# Fitting a minibinder to a probable dihydroxyacetone kinase regulator

The surface this binder covers is built from several helices and their adjoining loops, with aromatic and aliphatic side chains bordered by charged ones. It belongs to a probable dihydroxyacetone kinase regulator from Eubacteriales, and the binder is a 64-residue, three-helix miniprotein. None of these binders was made or assayed, so every structure and outcome is a prediction.

Target sequence: MYHIKSDKRSQTSAKLICDAMLRCLDEKPFSEITIVDLQKESTVGRSTFYRLFDRTEDVLEYLYEQRIQEIYNGYHLLSEDKRPSFTLYILNDLYANSSVLEVLIRNNLIRPMQKVHNKYIPVYIREELGNDNFLSITEDYACSLFSSLVAGIISVWIHHDKRETPTELYHLLRTYLHTLARIS

Starting binder: DDREEIRELAAEAQRRLEDGTLTPEKALVVALSIIYALFFVPNLSDEDKRLLREAREAVREADR

Predicted starting complex, target first:
């Protein structure tokens, strides 16, 4: 798991390591990328790497979180009357650029993907509701169930090489969520 | 406006959970319905709106 502090030095080092990871991914599969490769490409030493990350998979988790945060922030920059559904916005954005997500899924790194989703789904809900304590006892269960369904559907979509358009996937997701909500 | 209706439902459900008139089982169903609607608003279908009406009825029935 990554443990990057907010100070400028830590953020600068994390960016160098992330940029190095992206360059390494252009040259070889993730399974072949080592911490030594990242040190060489980033010029960041081994001790600094371990101050920020535990392993190479954590660099991917951080990259994916940054991607999701950019999508989330971009959505909220739209004026309220011009915002599509958040789901359709995300699917269109991922359709255009899912390189980090593809690496996660194709290397069976589902836990890092789910950690990011589990972090952002509650944030979105609480901000939309204006309530930090929404159904506090059941929120964790409801968010976990929703997050797992989303992760599963996105994983299949990536394995299909994004065969379904964002609109098609949006309608499929709606159908599955209706089924889950009614049974529950 | 759909967002405001969803917020009002969530606030009412929260009050009924806190006062003990909404069971945890019903609260989970209501929570799933609310979460679902938030991810699809403003493009709520007739089916989505029916789901929210069912959730609202579950909250009202919590009186007994």
């Amino acid at each position: 798991m990554y443990h990057i502090k907010s100070d400028k030095r830590s953020q600068t080092s994390a960016k160098l390591i992330c940029d190095a990871m992206l360059r390494c991914l252009d040259e070889k599969p993730f399974s072949e990328i080592t911490i030594v490769d990242l040190q060489k490409e980033s010029t960041v030493g081994r001790s600094t790497f371990y101050r920020l990350f535990d392993r190479t998979e954590d660099v991917l988790e951080y990259l994916y979180e940054q991607r999701i945060q950019e999508i989330y922030n971009g959505y909220h920059l739209l004026s309220e009357d011009k915002r599509p559904s958040f789901t359709l916005y995300i699917l269109n954005d991922l359709y255009a650029n899912s390189s980090v997500l593809e690496v996660l899924i194709r290397n069976n790194l589902i836990r890092p993907m789910q950690k990011v989703h589990n972090k952002y789904i509650p944030v979105y809900i609480r901000e939309e509701l204006g309530n930090d304590n929404f159904l506090s006892i059941t929120e964790d269960y409801a968010c976990s169930l929703f997050s797992s369904l989303v992760a599963g559907i996105i994983s299949v979509w990536i394995h299909h090489d994004k065969r379904e358009t964002p609109t098609e996937l949006y309608h499929l997701l709606r159908t599955y969520l209706h089924t889950l909500a009614r049974i529950s | 406006d759909d967002r405001e209706e969803i917020r009002e439902l969530a606030a009412e459900a929260q009050r009924r959970l806190e006062d003990g008139t909404l069971t945890p089982e019903k609260a989970l169903v209501v929570a799933l319905s609310i979460i679902y609607a938030l991810f699809f608003v403003p493009n709520l279908s007739d089916e989505d709106k029916r789901l929210l009406r069912e959730a609202r009825e579950a909250v009202r029935e919590a009186d007994r």

Residues numbered up to 64 below are the binder's, and all higher numbers are the target's. Each trial mutates the incumbent, the best design so far, which changes only when a variant beats it.

## The contacts of helices 1 and 2

What does L38V do? The binder's L38, in helix 2, lies against the target's I125, E128 and L129, and its backbone hydrogen-bonds to Y124. The mutation is predicted to be deleterious. Valine touches Y124, E128 and L129 but loses I125 and the hydrogen bond, probably because its shorter side chain cannot span the same surface.

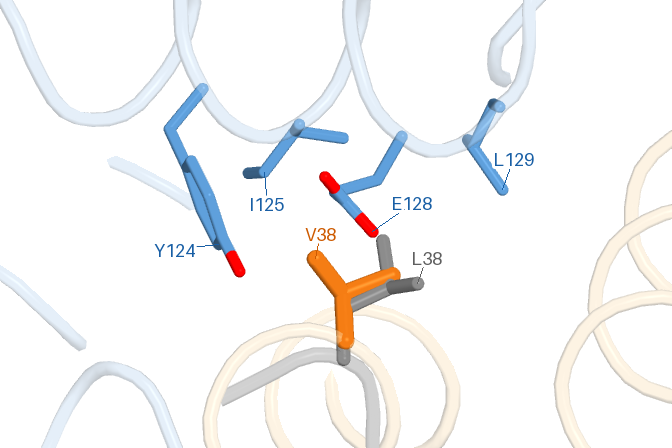
L38V beside the target's Y124, I125, E128 and L129, with the old side chain gray, the new one orange and target residues blue. Throughout, dashed lines are the polar contacts of just the one model drawn; the text counts only contacts that most of the models share.

How does A10L fare in helix 1, where alanine rests on the target's L129 and F134? This variant is predicted to bind much worse. Leucine adds a contact with L135, but the binder's R3 and Q14 lose hydrogen bonds to Y75 and L135, and I34 leaves L129. The extra bulk seems to unsettle its neighbors.

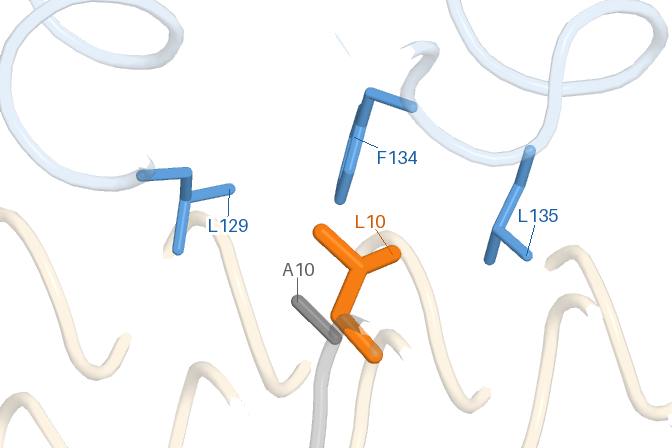
A10L with the target's L129, F134 and L135.

What happens with F39K/N43E? The binder's F39 nestles among F86, I121, Y124, I125 and F146, with backbone hydrogen bonds to T87, while the loop residue N43 hydrogen-bonds to S85 and R174. The pair is predicted to be strongly deleterious, and no reliable binding mode emerges. Lysine's charge is likely costly among those hydrophobic side chains, though this trial cannot separate the mutations.

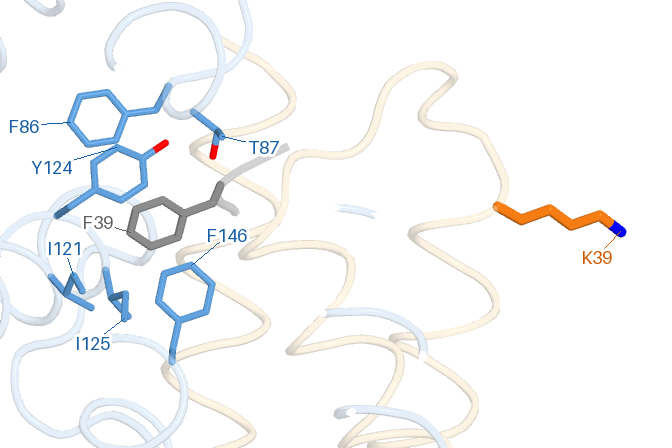
F39K overlaid on the incumbent's pose, with the target's F86, T87, I121, Y124, I125 and F146.

What comes of V29R, at a helix 2 position touching S184 at the target's C-terminus? The variant is predicted to bind better and becomes the incumbent. Arginine still touches S184, while a few contacts elsewhere disappear, including the binder's F39 with I125. A long polar side chain may suit this edge, but the contacts do not explain the gain.

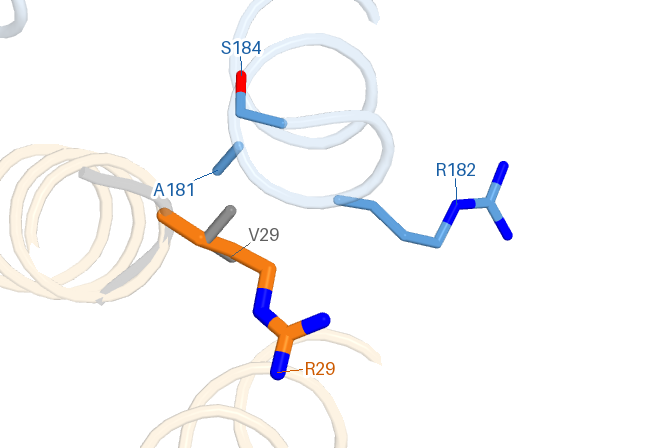
V29R near the target's A181, R182 and S184.

How do the aromatic rings of L28Y/A31F affect helix 2? The binder's L28 covers T138, Y141 and A142, and A31 sits against F134. The predicted effect is strongly deleterious. F31 reaches F134, L135, T138, E139 and A142, but Y28 keeps only T138, and farther along the helix I35 loses F146. Crowding is a plausible cause, though neither mutation can be singled out.

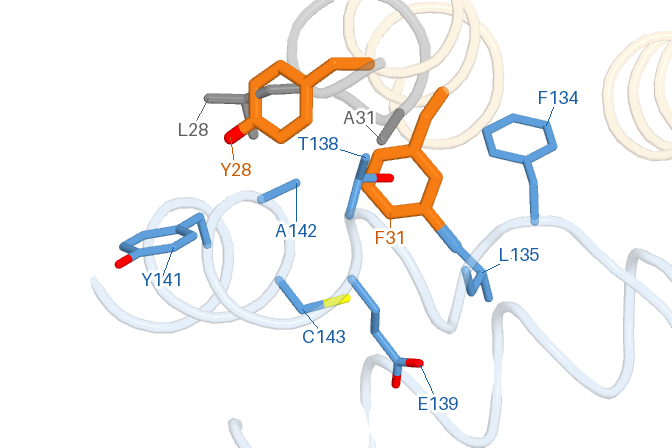
L28Y/A31F among the target's F134, L135, T138, E139, Y141, A142 and C143.

## Around the target's R174

What does N43G change in the loop after helix 2, where asparagine's backbone hydrogen-bonds to the target's R174? It is predicted to be neutral, so the incumbent keeps N43. Glycine preserves the bond, which needs no side chain.

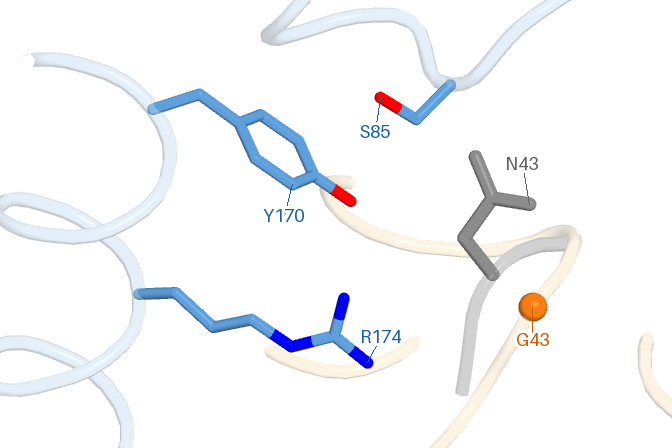
N43G near the target's S85, Y170 and R174.

What about Y36D? This helix 2 tyrosine lies across the target's R174, L177 and H178. Binding is predicted to be much worse, and the model cannot place the binder with confidence. Aspartate might in principle pair with R174, but it is probably too short and polar to replace a ring covering this patch.

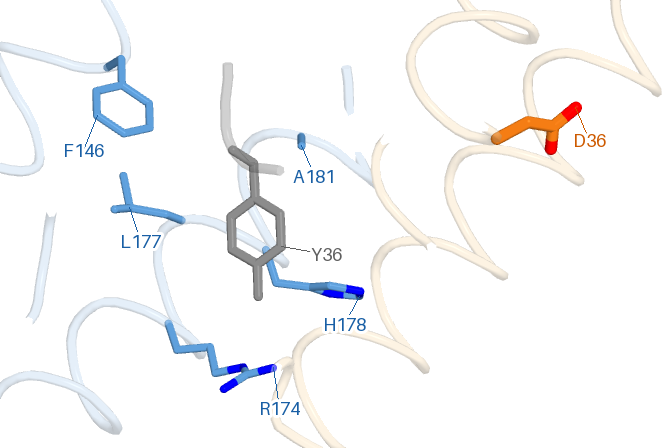
Y36D overlaid on the incumbent's pose, with the target's F146, R174, L177, H178 and A181.

## Helix 2 and its neighbors

Does V30T matter, when this helix 2 valine has no persistent contact with the target? It is predicted to be beneficial and joins V29R in the incumbent. Threonine makes no steady contact either, but the whole binder shifts. In helix 1, R3 and R7 let go of E128, and R7 of L129, while D2 forms a salt bridge with R174 and E5 hydrogen-bonds to H178. The binder's F40 also reaches F146. The gain may come from this new pose, though the contacts do not show why a hydroxyl group would bring it about.

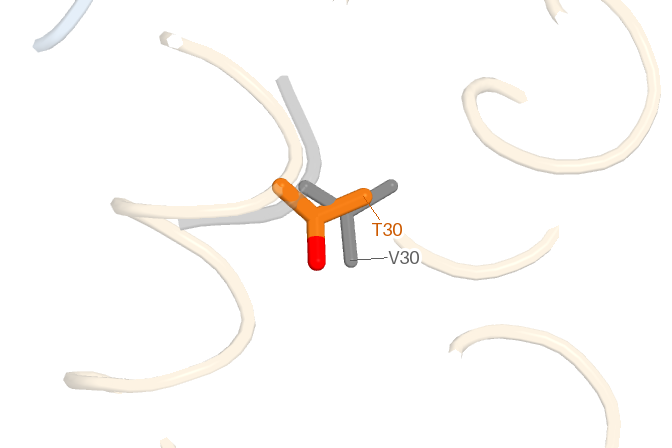
V30T, with no target residue near enough to draw.

How does a similar swap, I34T, play out where the binder's isoleucine now only grazes L129? This variant is predicted to bind worse. Threonine touches L129 and F134, but the pose moves again, restoring the R3–E128 salt bridge and losing the D2–R174, E5–H178 and F40–F146 contacts. The larger isoleucine may help maintain the incumbent's arrangement.

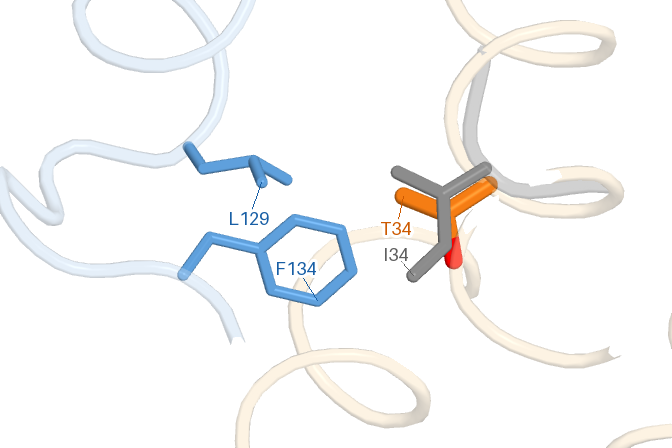
I34T with the target's L129 and F134.

What is the effect of R29S/I35N? The binder's R29 now touches I183 and hydrogen-bonds to its backbone, while I35 sits on A142, C143 and F146. Together the mutations are predicted to be deleterious. Serine bonds to the backbone of A181 instead, and asparagine retains only F146. An amide likely suits this nonpolar patch poorly, but losing the arginine may also contribute.

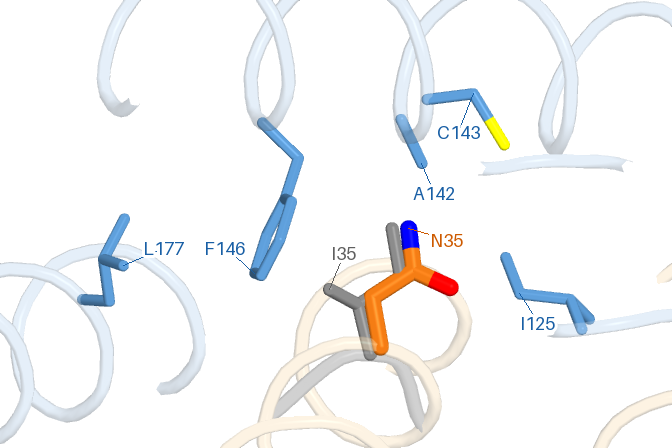
I35N with the target's I125, A142, C143, F146 and L177.

What does K49R do in helix 3, where lysine forms a salt bridge with the target's E128? The prediction is worse binding. Despite carrying the same charge, arginine finds no lasting partner. The binder shifts, R3 and R7 return to E128, and the D2–R174, E5–H178 and F40–F146 contacts vanish. The bridge may depend on lysine's particular length and shape.

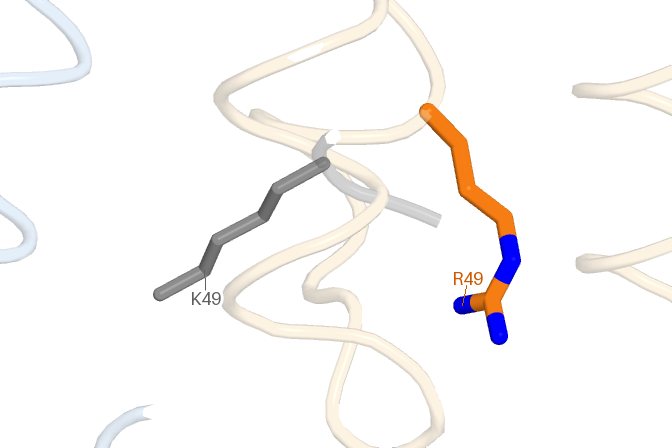
K49R, with the earlier binder overlaid on the variant's pose and no target residue near enough to draw.

And T30I, replacing a threonine with no steady hold on the target? It is predicted to be deleterious. Isoleucine only brushes L135, and the pose changes, with the binder's R3 pairing with E128 and R7 with E80. The D2–R174, E5–H178 and F40–F146 contacts are again lost. Threonine outperforms both valine and isoleucine here, suggesting that a polar group favors the incumbent's pose.

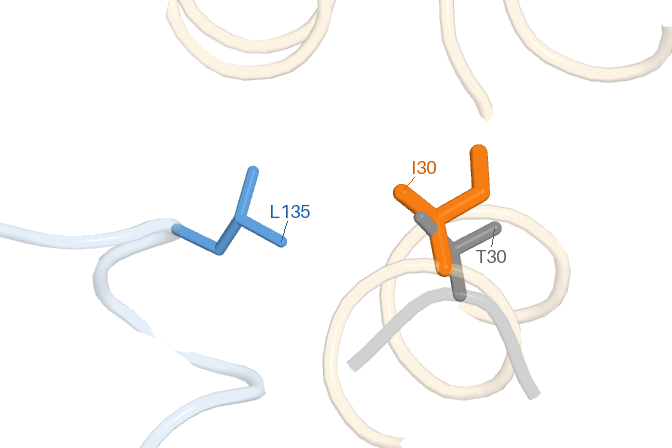
T30I beside the target's L135.

How does F39R fare by itself? The binder's phenylalanine contacts F86, I121, Y124 and F146, and its backbone bonds to T87. The variant is predicted to bind far worse and has no dependable docked position. Arginine is long and flat-tipped, but its charge probably clashes with these nonpolar surroundings, consistent with the earlier variant carrying F39K.

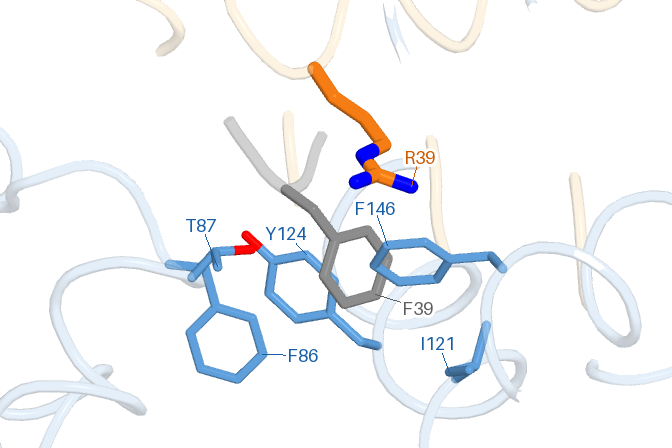
F39R overlaid on the incumbent's pose, with the target's F86, T87, I121, Y124 and F146.

## The rim and center of the interface

What follows from D1S/E18R, at the binder's N-terminus and in helix 1? Neither original residue has a stable contact with the target. The pair is predicted to be beneficial, and both mutations enter the incumbent. The new residues make no stable contacts either, leaving the gain unexplained at the interface. A less negative binder might better suit the target's acidic patches, but neither mutation is tried alone.

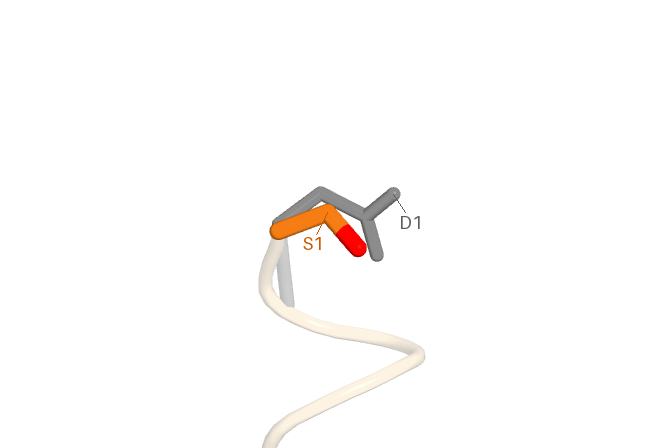
D1S, with no target residue near enough to draw.

What does Y36F change? The binder's tyrosine lies over R174, L177 and H178 and now also hydrogen-bonds to R174. The swap is predicted to be neutral, and Y36 stays. Phenylalanine loses the hydrogen bond but covers the same residues, suggesting that the ring matters more than the hydroxyl.

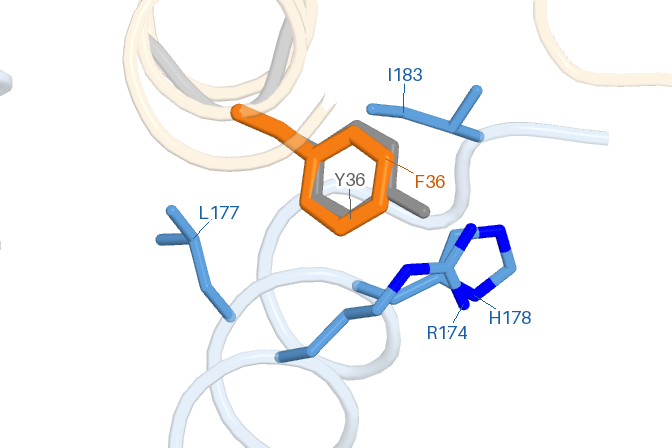
Y36F with the target's R174, L177, H178 and I183.

How does I35L/R60E turn out? The binder's I35 rests on A142, C143 and F146, while R60 in helix 3 forms salt bridges with D132 and E139 and hydrogen-bonds to the backbone of F134. The combination is predicted to bind worse. Leucine keeps the isoleucine's contacts and adds I125, though the binder's L32 loses L180. E60 gives up the salt bridges and puts a negative charge near E139. That repulsion is the likelier cause, but the mutations are not separated.

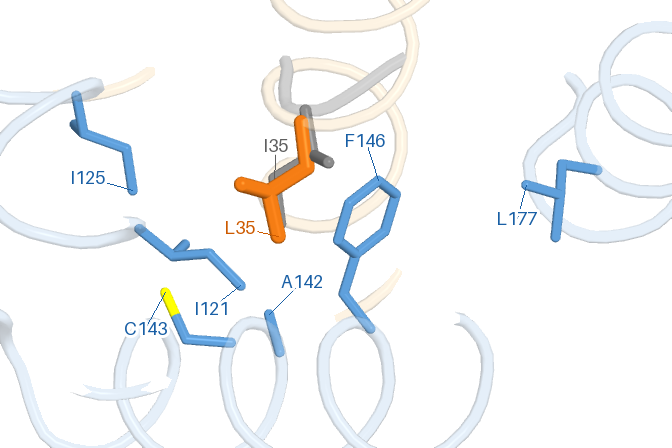
I35L with the target's I121, I125, A142, C143, F146 and L177.

What of L52A, at a helix 3 leucine that leans on the target's L129? It is predicted to make no real difference, and the incumbent keeps L52. Alanine still reaches L129, so a large side chain seems unnecessary here.

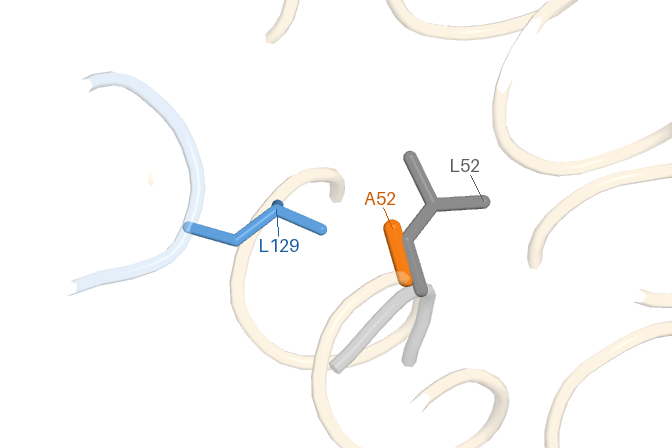
L52A beside the target's L129.

What does Y36R/N43G do? The binder's Y36 covers R174, L177 and H178 and bonds to R174, while N43 now only skims the target's loop from E80 to R83. The pair is predicted to be strongly deleterious, with no trustworthy pose. N43G was neutral alone, although in an earlier pose, so suspicion falls on Y36R, which would trade the ring for a positive charge beside R174.

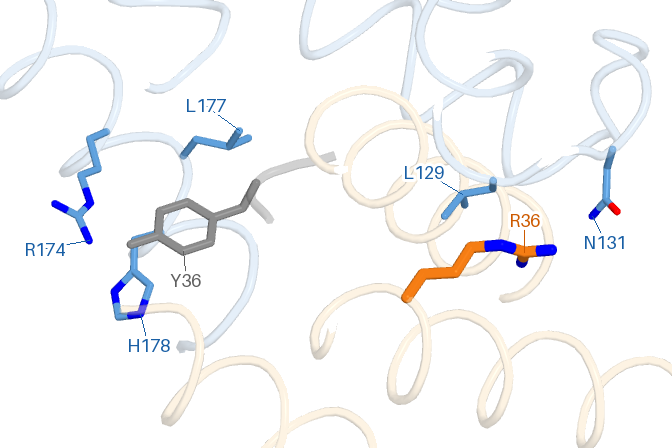
Y36R overlaid on the incumbent's pose, with the target's L129, N131, R174, L177 and H178.

## What the target wants

The best design overall carries D1S/E18R/V29R/V30T. It is predicted to bind much better than the starting binder, with a confidently modelled interface.

Final binder: SDREEIRELAAEAQRRLRDGTLTPEKALRTALSIIYALFFVPNLSDEDKRLLREAREAVREADR

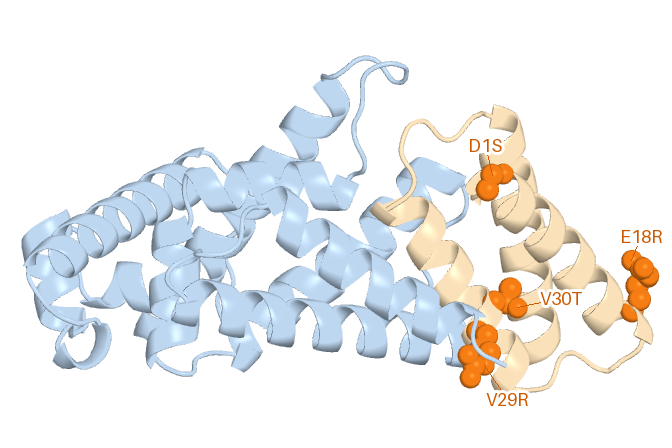
The final complex, with the target pale blue, the binder pale orange and side chains that differ from the start as orange spheres.

The predictions favor a hydrophobic helix 2 at the center of the interface. The binder's F39 sits among F86, I121, Y124 and F146, and position 36 takes an aromatic ring, tyrosine or phenylalanine, over R174, L177 and H178. Leucine is preferred to valine at 38 and isoleucine to threonine at 34. I35 and L28 supply nonpolar contacts around A142, although both were changed only in pairs. L32 and F40 also pack against the target but were never varied.

Around that center, the favored design has arginine at 29, threonine at 30 and the S1/R18 pair. Its charges complement the target's: D2 meets R174, K49 meets E128, R56 meets E139, and R60 meets D132 and E139. Positions 43 and 52 tolerate smaller residues.

The predictions argue most strongly against charged residues at 36 or 39, leucine at 10, and aromatic rings at 28 and 31 together. They also disfavor an acid at 60 when paired with I35L, and even the conservative swap of lysine for arginine at 49.